# Designing a minibinder for shikimate kinase

The target is shikimate kinase from Hyphomicrobiales, an enzyme that phosphorylates shikimate on the route to aromatic amino acids. The site spans several helices and loops, with a small contribution from strands.

Target sequence, possibly one domain of the protein: MQNTIIYLIGHYGVGKLTIGKAIVEATTARLFDNHLANNVIFSLIREDGRTKIPERAWDLIMTIRRQALIAIAEIAPRDASFVLTNALMEDDPLDRQCYDEVVATARRRDGIFVPVLLSASDEAHARRIPSLERGERLKMTDAEGAAIVRRTKRLLVVDHSHRLDIDTTTLPAAEAARRIIDHADAIALSRRT

Starting minibinder, 93 residues: MRRSRYRRYSRALFLALLQRMFELWARESGIDDEKQMMADLYDVADQVAAGLKSGGYEYFARIFDEAVAYLREQGYDVSGVEFEDLLDFVLDS

Co-folded model of the target and the binder:
């Protein structure tokens, strides 16, 4: 696998980082996890978990991410591969921008871009109202659960020819990584013909 | 270093814990921003992993205990789950 950017996209907890680690263990790819940019700013400004992070801090995080993408596009070895992770939501225009910037980075390298959408039935279950007796608790649990479900955002709609969808419900991270690597290698082979 | 103890539990348990903690945090803080809550939890997890005291540790540990009590009432098997297991899950996700 050479000159490939793999973008692991999924809700929190589907195994993005664990799968990303498995890919870099099996390849020479380098990991840029979403939280690396966040933590540059948060380690300097965070006081507690009760104060809203100002919009200016998010702007700075976006700038740091953009600088990292510039380093990938312009400085990193031409044959290097990368694994990036993010939770990208359809109704957030900044998330669309983040996605587009990663796509553009792969294009600037004349490389392969592989967007991977990770999902799990555990994730779908967890974002719904947990209930042993769902019908018996429908009124109160339904109202509270509906508020929780409405706050759960839908993943970014990815319209890319290299898109790979993986259900991680029962799939070990090493097997998910192998499928992603095989898919990327198949794309690379098809480009050479 | 820390064992990945959280892996003896289903991802569904930790996702349900996070959903409940988000609800409690949003209600108490007046902030309805899941990305901000997750950033706060990552900061706590990272500081604890570095052996440092986090300013938010005690607050989120309490919210975690409340979420565990709620999920037990919902029929989840929460036996032996600890806040540090959630922090490890957060770091790995």

All structures and outcomes here are computed predictions, and none has been measured in an experiment.

Each variant is made from, and compared with, the best design so far, called the reference. Target residues are always marked as such; all others belong to the binder.

## Contacts along the binder's helices

Q: What does A12G+D33L do to the starting design?

A: Computed binding goes down sharply. In the reference, A12 on helix 1 rests against target D122, and loop residue D33 only grazes target K52. The variant cannot be placed reliably on the target, so its contacts are unknown. Glycine may loosen the helix, but either replacement could be responsible.

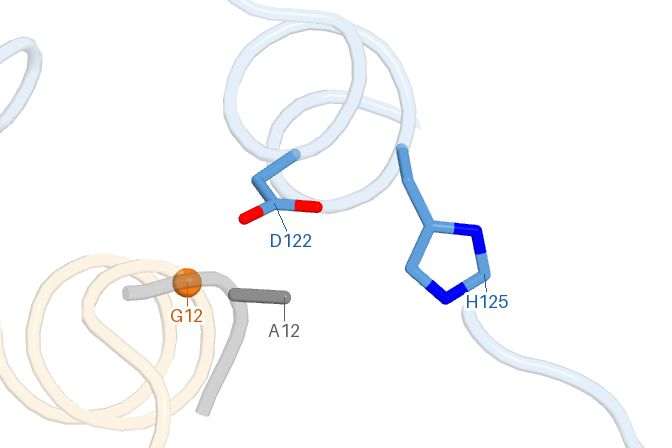
A12G overlaid on the reference pose near target D122 and H125, with the old side chain gray, the new one orange and target residues blue. Dashes in these pictures mark polar contacts in a single prediction; the text follows the consensus of the predictions, so the two can differ.

Q: How does E34D+Y42F+F60L+L91M fare?

A: It ranks far worse, with no dependable pose. Beforehand, Y42 lies against target H35 and F60 against target G49, while L91 brushes target L17 and E34 has no stable partner. Losing the Y42 hydroxyl or the F60 ring may matter, conservative as these replacements look.

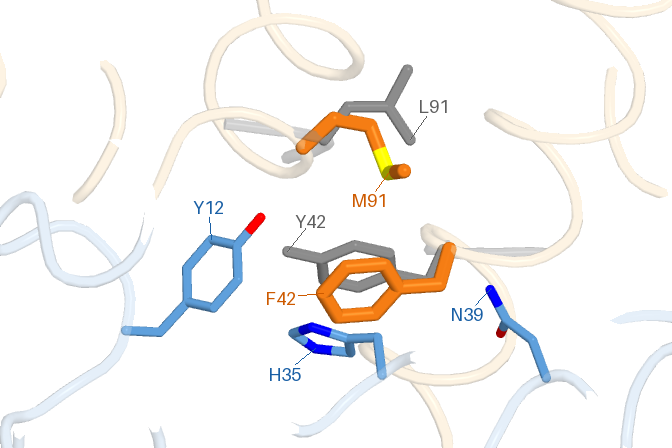
Y42F and L91M overlaid on the reference pose, with target Y12, H35 and N39.

Q: What about R11Q+L15F+Q19V+Q36E?

A: The set is predicted to be strongly deleterious, and its placement is uncertain. R11 and Q19 make only marginal contacts in the reference, whereas L15 meets target Y12 and Q36 hydrogen-bonds to the backbone of target T51 and I53. These contacts do not single out a cause.

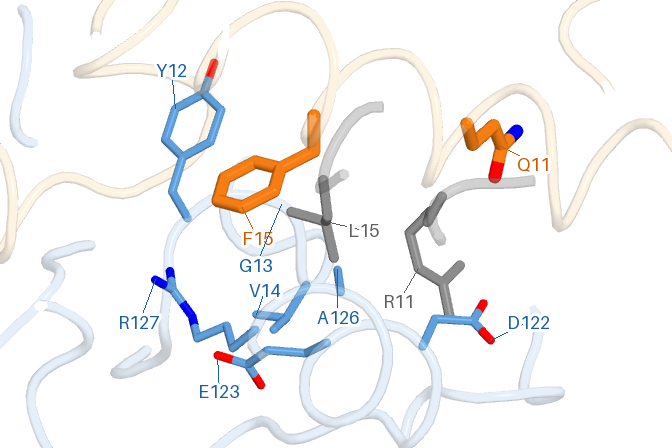
R11Q and L15F overlaid on the reference pose, near target Y12, G13, V14 and D122.

Q: What follows from A12Y+S29W+L91M+D92Y?

A: The modelled interaction gets much weaker, and no trustworthy pose emerges. Large rings replace small side chains beside target D122 and R50, which may cause crowding. D92Y also removes the charge that pairs with target K21. The starting design remains the reference.

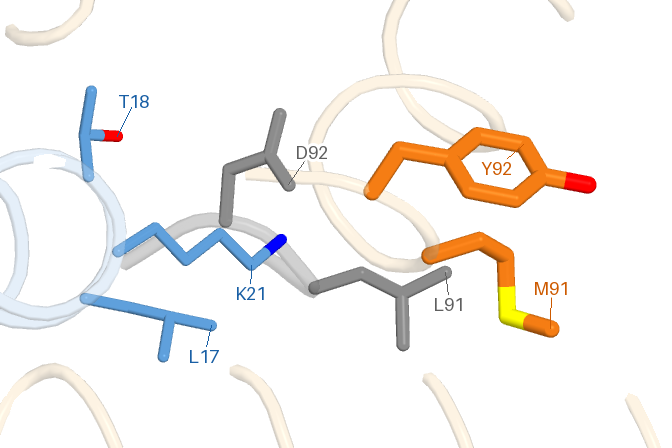
D92Y and L91M overlaid on the reference pose, with target L17, T18 and K21.

## Helix 2 and its surroundings

Q: What is the effect of D43Y+G55P?

A: Computed binding goes up greatly, and both replacements enter the reference. D43 on helix 2 touches only target R46, whereas tyrosine spreads across target N39, F42, S43 and R46. Proline turns a glancing contact with target E47 into a closer one and may stiffen its loop. Broader packing and one less negative charge plausibly outweigh the lost salt bridge between D92 and target K21, though neither replacement can be credited alone.

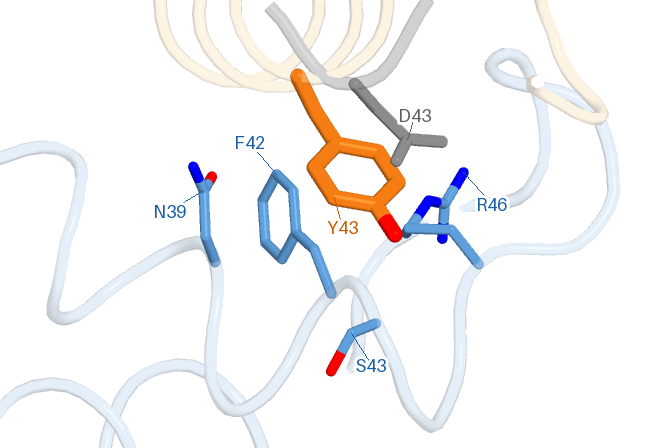
D43Y with target N39, F42, S43 and R46.

Q: How does R11F+Q36I compare with this reference?

A: It ranks far worse, and the binder shifts. R11 now hydrogen-bonds to the backbone of target G13, but phenylalanine leans on target H125 instead. Isoleucine keeps Q36's contact with target W58 while losing its bonds to the backbone of target T51 and I53. Both sites seem to need polar groups that nonpolar side chains cannot supply.

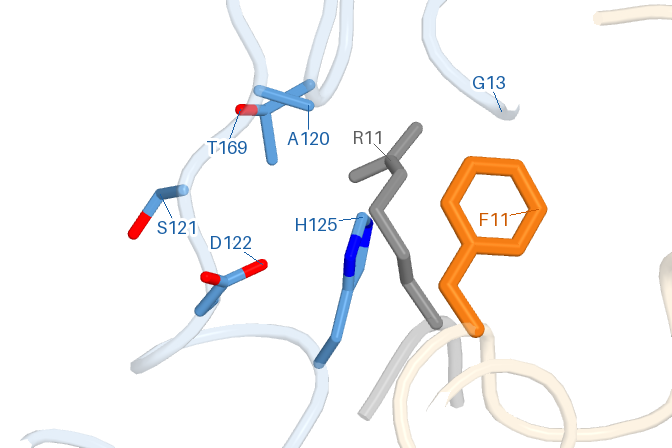
R11F with target G13, A120 and H125.

Q: What does M38W+A39S do?

A: The pair is predicted to be beneficial and is carried forward. Both helix 2 positions keep their partners, target Y12 for residue 38 and target F42 for residue 39. Elsewhere, D92 regains its salt bridge to target K21, and K35 takes over from Q36 against target W58 while losing its bridge to target D92. This reshuffling offers no clear explanation for the gain.

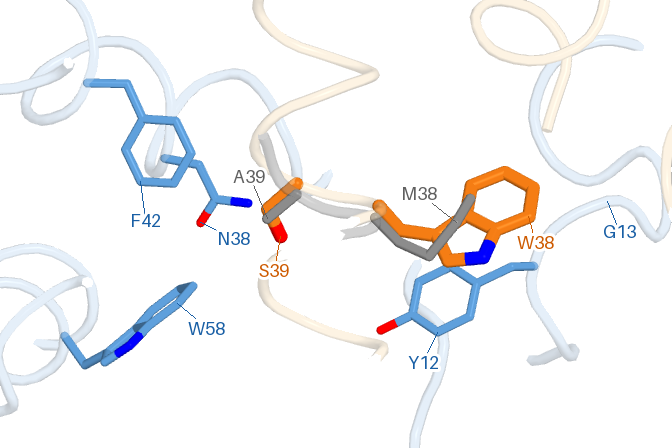
A39S and M38W with target Y12, N38, F42 and W58.

Q: Where does L15I+D77G rank?

A: About level with the reference, which is kept. L15 sits against target G13, which isoleucine only skims. Glycine gives up D77's backbone hydrogen bond to target L138 and its salt bridge to target K139, suggesting that these loop contacts contribute little.

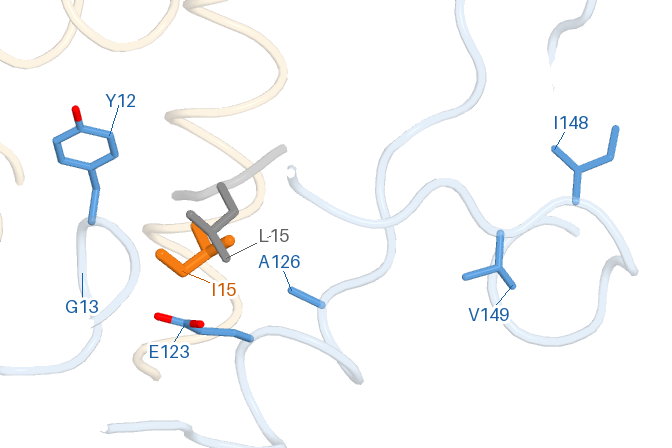
L15I with target Y12, G13, E123 and A126.

Q: What happens with I31V+S39N+Y43F+Y59Q?

A: The set is predicted to be neutral and is not adopted. Despite a shifted pose, valine still meets target K52, and phenylalanine covers the same residues as Y43, so that hydroxyl looks dispensable. N39 adds a hydrogen bond to target N38. Q59 trades packing against target R50 for a bond to the backbone of target G49.

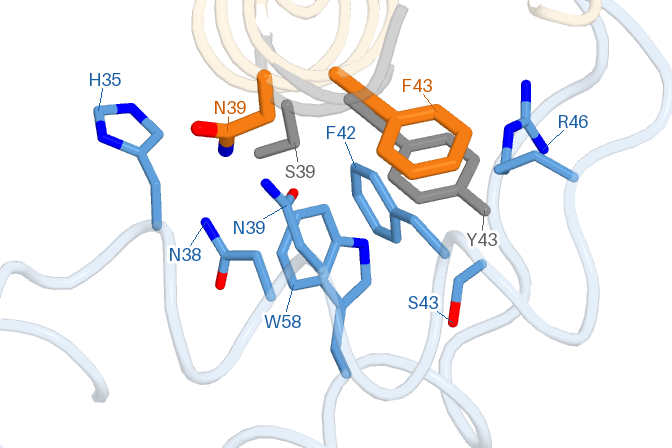
Y43F and S39N with target N38, N39, F42, S43, R46 and W58.

## The binder's tail, loops and charged contacts

Q: What comes of D46L+S93W?

A: Computed binding hardly changes, and the reference stays. S93 lightly touches the target's glycine-rich loop, whereas tryptophan, in a shifted pose, nestles among residues including target Y12, K16, H35 and N86 and hydrogen-bonds to target D33. Leucine exchanges D46's hydrogen bond to target N39 for simple packing. Gains and losses may cancel; extra contact does not guarantee a better rank.

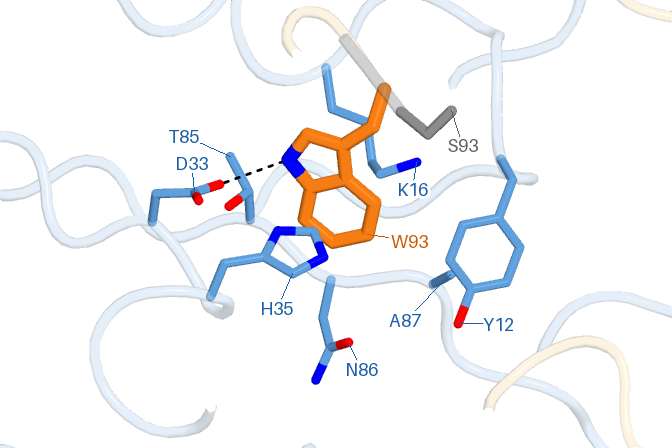
S93W with target Y12, K16, D33, H35 and N86.

Q: And E34R+D77P?

A: It ranks about the same and is set aside. Arginine largely loses E34's contact with target Y12, and proline drops D77's links to target L138 and K139. The binder moves, letting R11 pair with target D122 and W38 hydrogen-bond to target H35, perhaps in compensation. Again D77 appears replaceable.

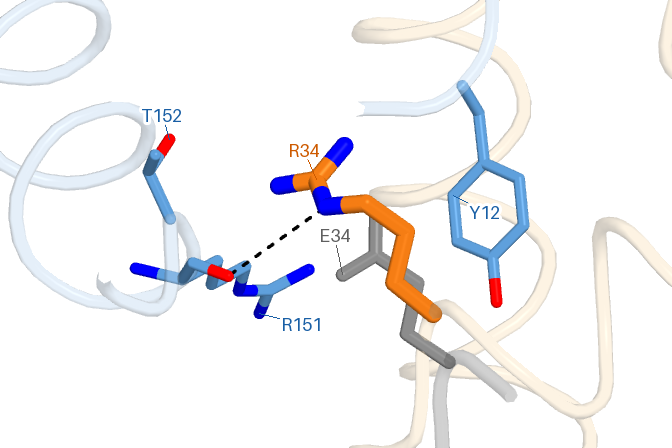
E34R with target Y12, R151 and T152.

Q: What is expected of R11D+P55E?

A: It is expected to hurt badly, and the variant has no reliable placement. In this reference, R11 bonds to the backbone of target V14 and P55 rests on target E47. Aspartate cannot donate arginine's hydrogen bond, and glutamate may be repelled by target E47. Either could explain the drop.

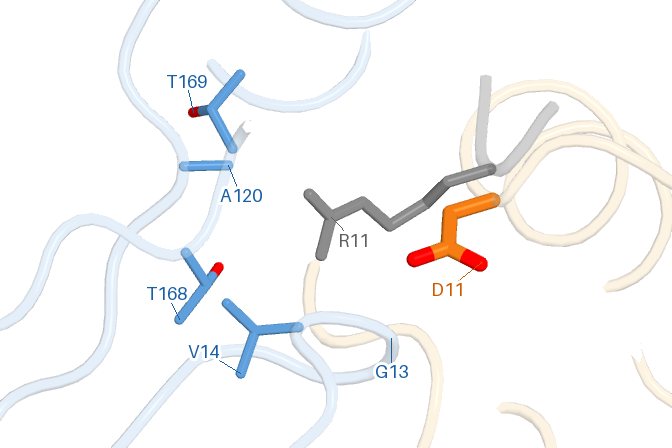
R11D overlaid on the reference pose, near target G13, V14 and A120.

Q: How does D40N+D92Y perform?

A: The modelled interaction gets weaker. D40 on helix 2 loses its salt bridge to target R46, with asparagine lying against target E47 instead. Y92 still bonds to target T18 through its backbone but cannot form D92's bridge to target K21. Removing ion pairs without supplying new ones is a plausible cause.

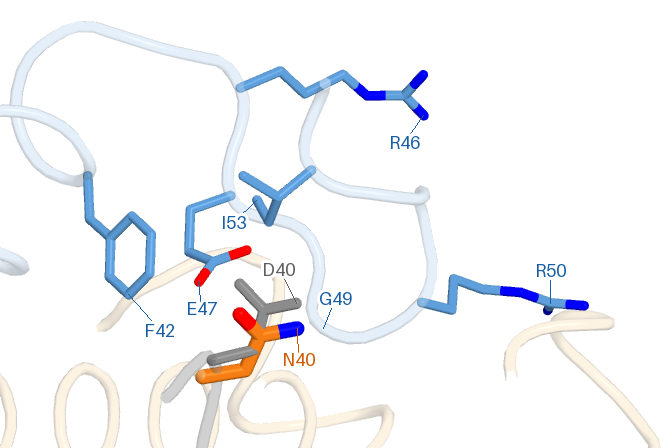
D40N with target R46, E47 and G49.

Q: What does P55H+G75W do?

A: Computed binding falls steeply, leaving no credible pose. Both are loop positions: P55 contacts target E47, and G75 makes a backbone hydrogen bond with target L138. Proline restricts a backbone and glycine permits unusual turns, so either replacement might distort its loop.

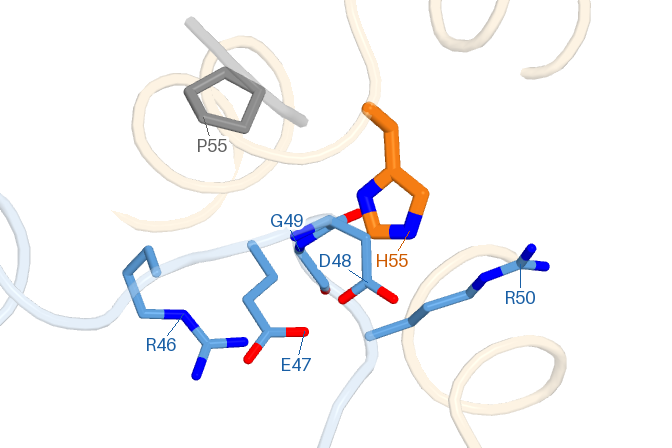
P55H overlaid on the reference pose, near target R46, E47 and D48.

## Around the target's 46–53 loop

Q: How does S29D+Y43N+F60Q+Y76I rank?

A: It roughly ties with the reference and is not carried forward. D29 turns a contact with target R50 into a salt bridge, and Q60 replaces packing against target G49 with a bond to its backbone. I76 keeps target M140 but loses target L138. N43 hydrogen-bonds to target N39 and S43 and still touches target F42, so polar contacts can apparently stand in for a ring here.

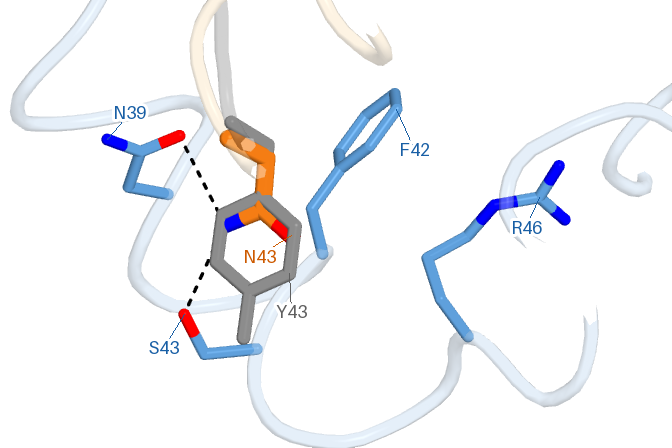
Y43N with target N39, F42, S43 and R46.

Q: What results from Q19A+Q36E+W38M+D40K?

A: The combination is expected to help and becomes the reference. Where D40 pairs with target R46, the longer, positive K40 pairs with target E47, bonds to the backbone of target T51 and lies along target G49 and I53. E36 loses Q36's bond to target T51 but keeps the one to target I53. A19 settles against target I148, and the restored M38 still meets target Y12.

Lysine's reach into the loop is an appealing explanation, but no variant isolates it. Q36E also occurs in a variant that ranks far worse, so its own effect remains unclear.

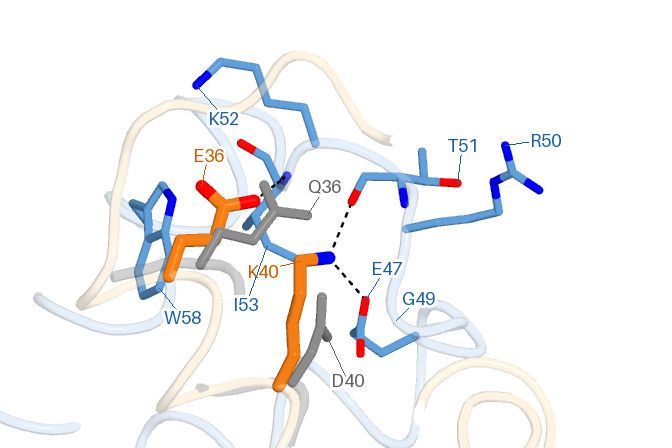
D40K and Q36E with target E47, G49, T51, I53 and W58.

Q: What is the outcome of K35N+K40E?

A: It is predicted to be highly deleterious. N35 keeps the bond to the backbone of target A87 but loses K35's salt bridge to target D95. E40 pairs with target R46, giving up target E47 and T51, and E36 loses its bond to target I53. Earlier references tolerate an acid at position 40, so the cost may involve K35N or repulsion between E40 and the nearby E36.

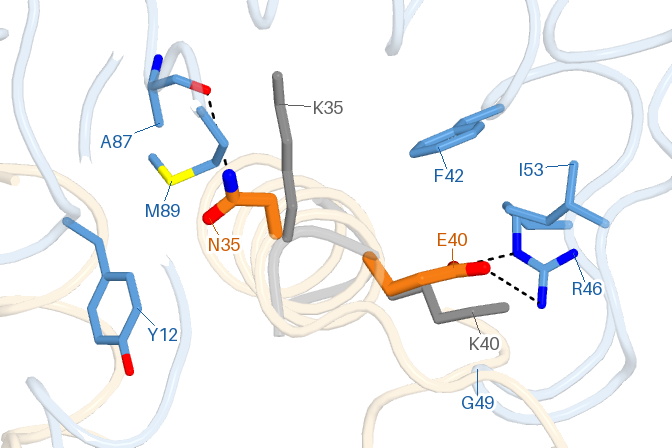
K40E and K35N with target R46, I53 and A87.

Q: How does E23A+W25T+S29E+K40H compare?

A: It ranks worse, so the reference stands. The pose shifts, and threonine loses W25's hydrogen bond to the backbone of target G49. Histidine hydrogen-bonds to target E47 but lacks lysine's salt bridge and its bond to target T51. Positions 23 and 29 have little contact before or after, making W25T and K40H the likelier causes.

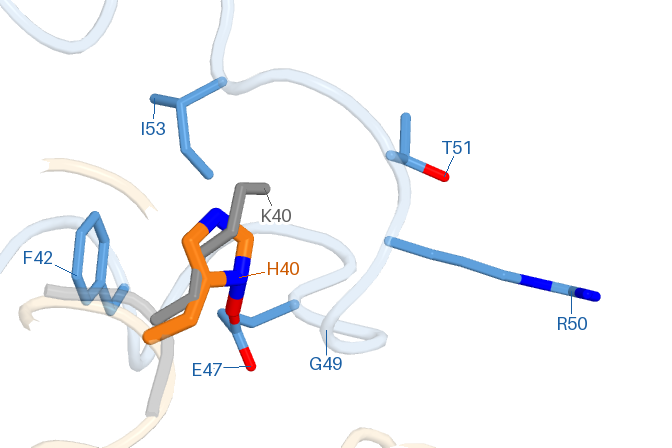
K40H with target E47, G49, T51 and I53.

## The interface as a whole

The best design carries Q19A+Q36E+A39S+D40K+D43Y+G55P. It ranks far better than the start, and its interface is predicted with confidence.

Final sequence: MRRSRYRRYSRALFLALLARMFELWARESGIDDEKEMMSKLYYVADQVAAGLKSPGYEYFARIFDEAVAYLREQGYDVSGVEFEDLLDFVLDS

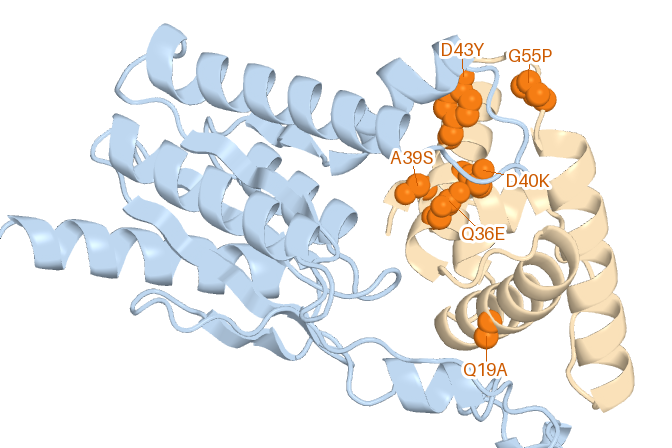
The final complex, with the target pale blue, the binder pale orange and side chains that differ from the start as orange spheres.

Because replacements always come in groups, preferences at single positions are inferences. The predictions favor an interface centered on helix 2. Position 43 suits an uncharged side chain against target N39, F42 and S43: tyrosine, with phenylalanine and asparagine tolerated. Lysine is favored at 40, facing target E47, and at 35, facing target D95. Position 36 suits a polar side chain that can bond to the backbone of target I53.

Around this core, the predictions favor proline at 55, arginine at 11 and tryptophan at 25 as donors to the target backbone, and aspartate at 92 near target K21. Position 77 appears permissive, and added bulk at 93 brings no evident gain.

They argue against nonpolar residues at 11 and 36, acids at 11 and 55, tyrosine at 92, and glutamate at 40 combined with loss of the charge at 35.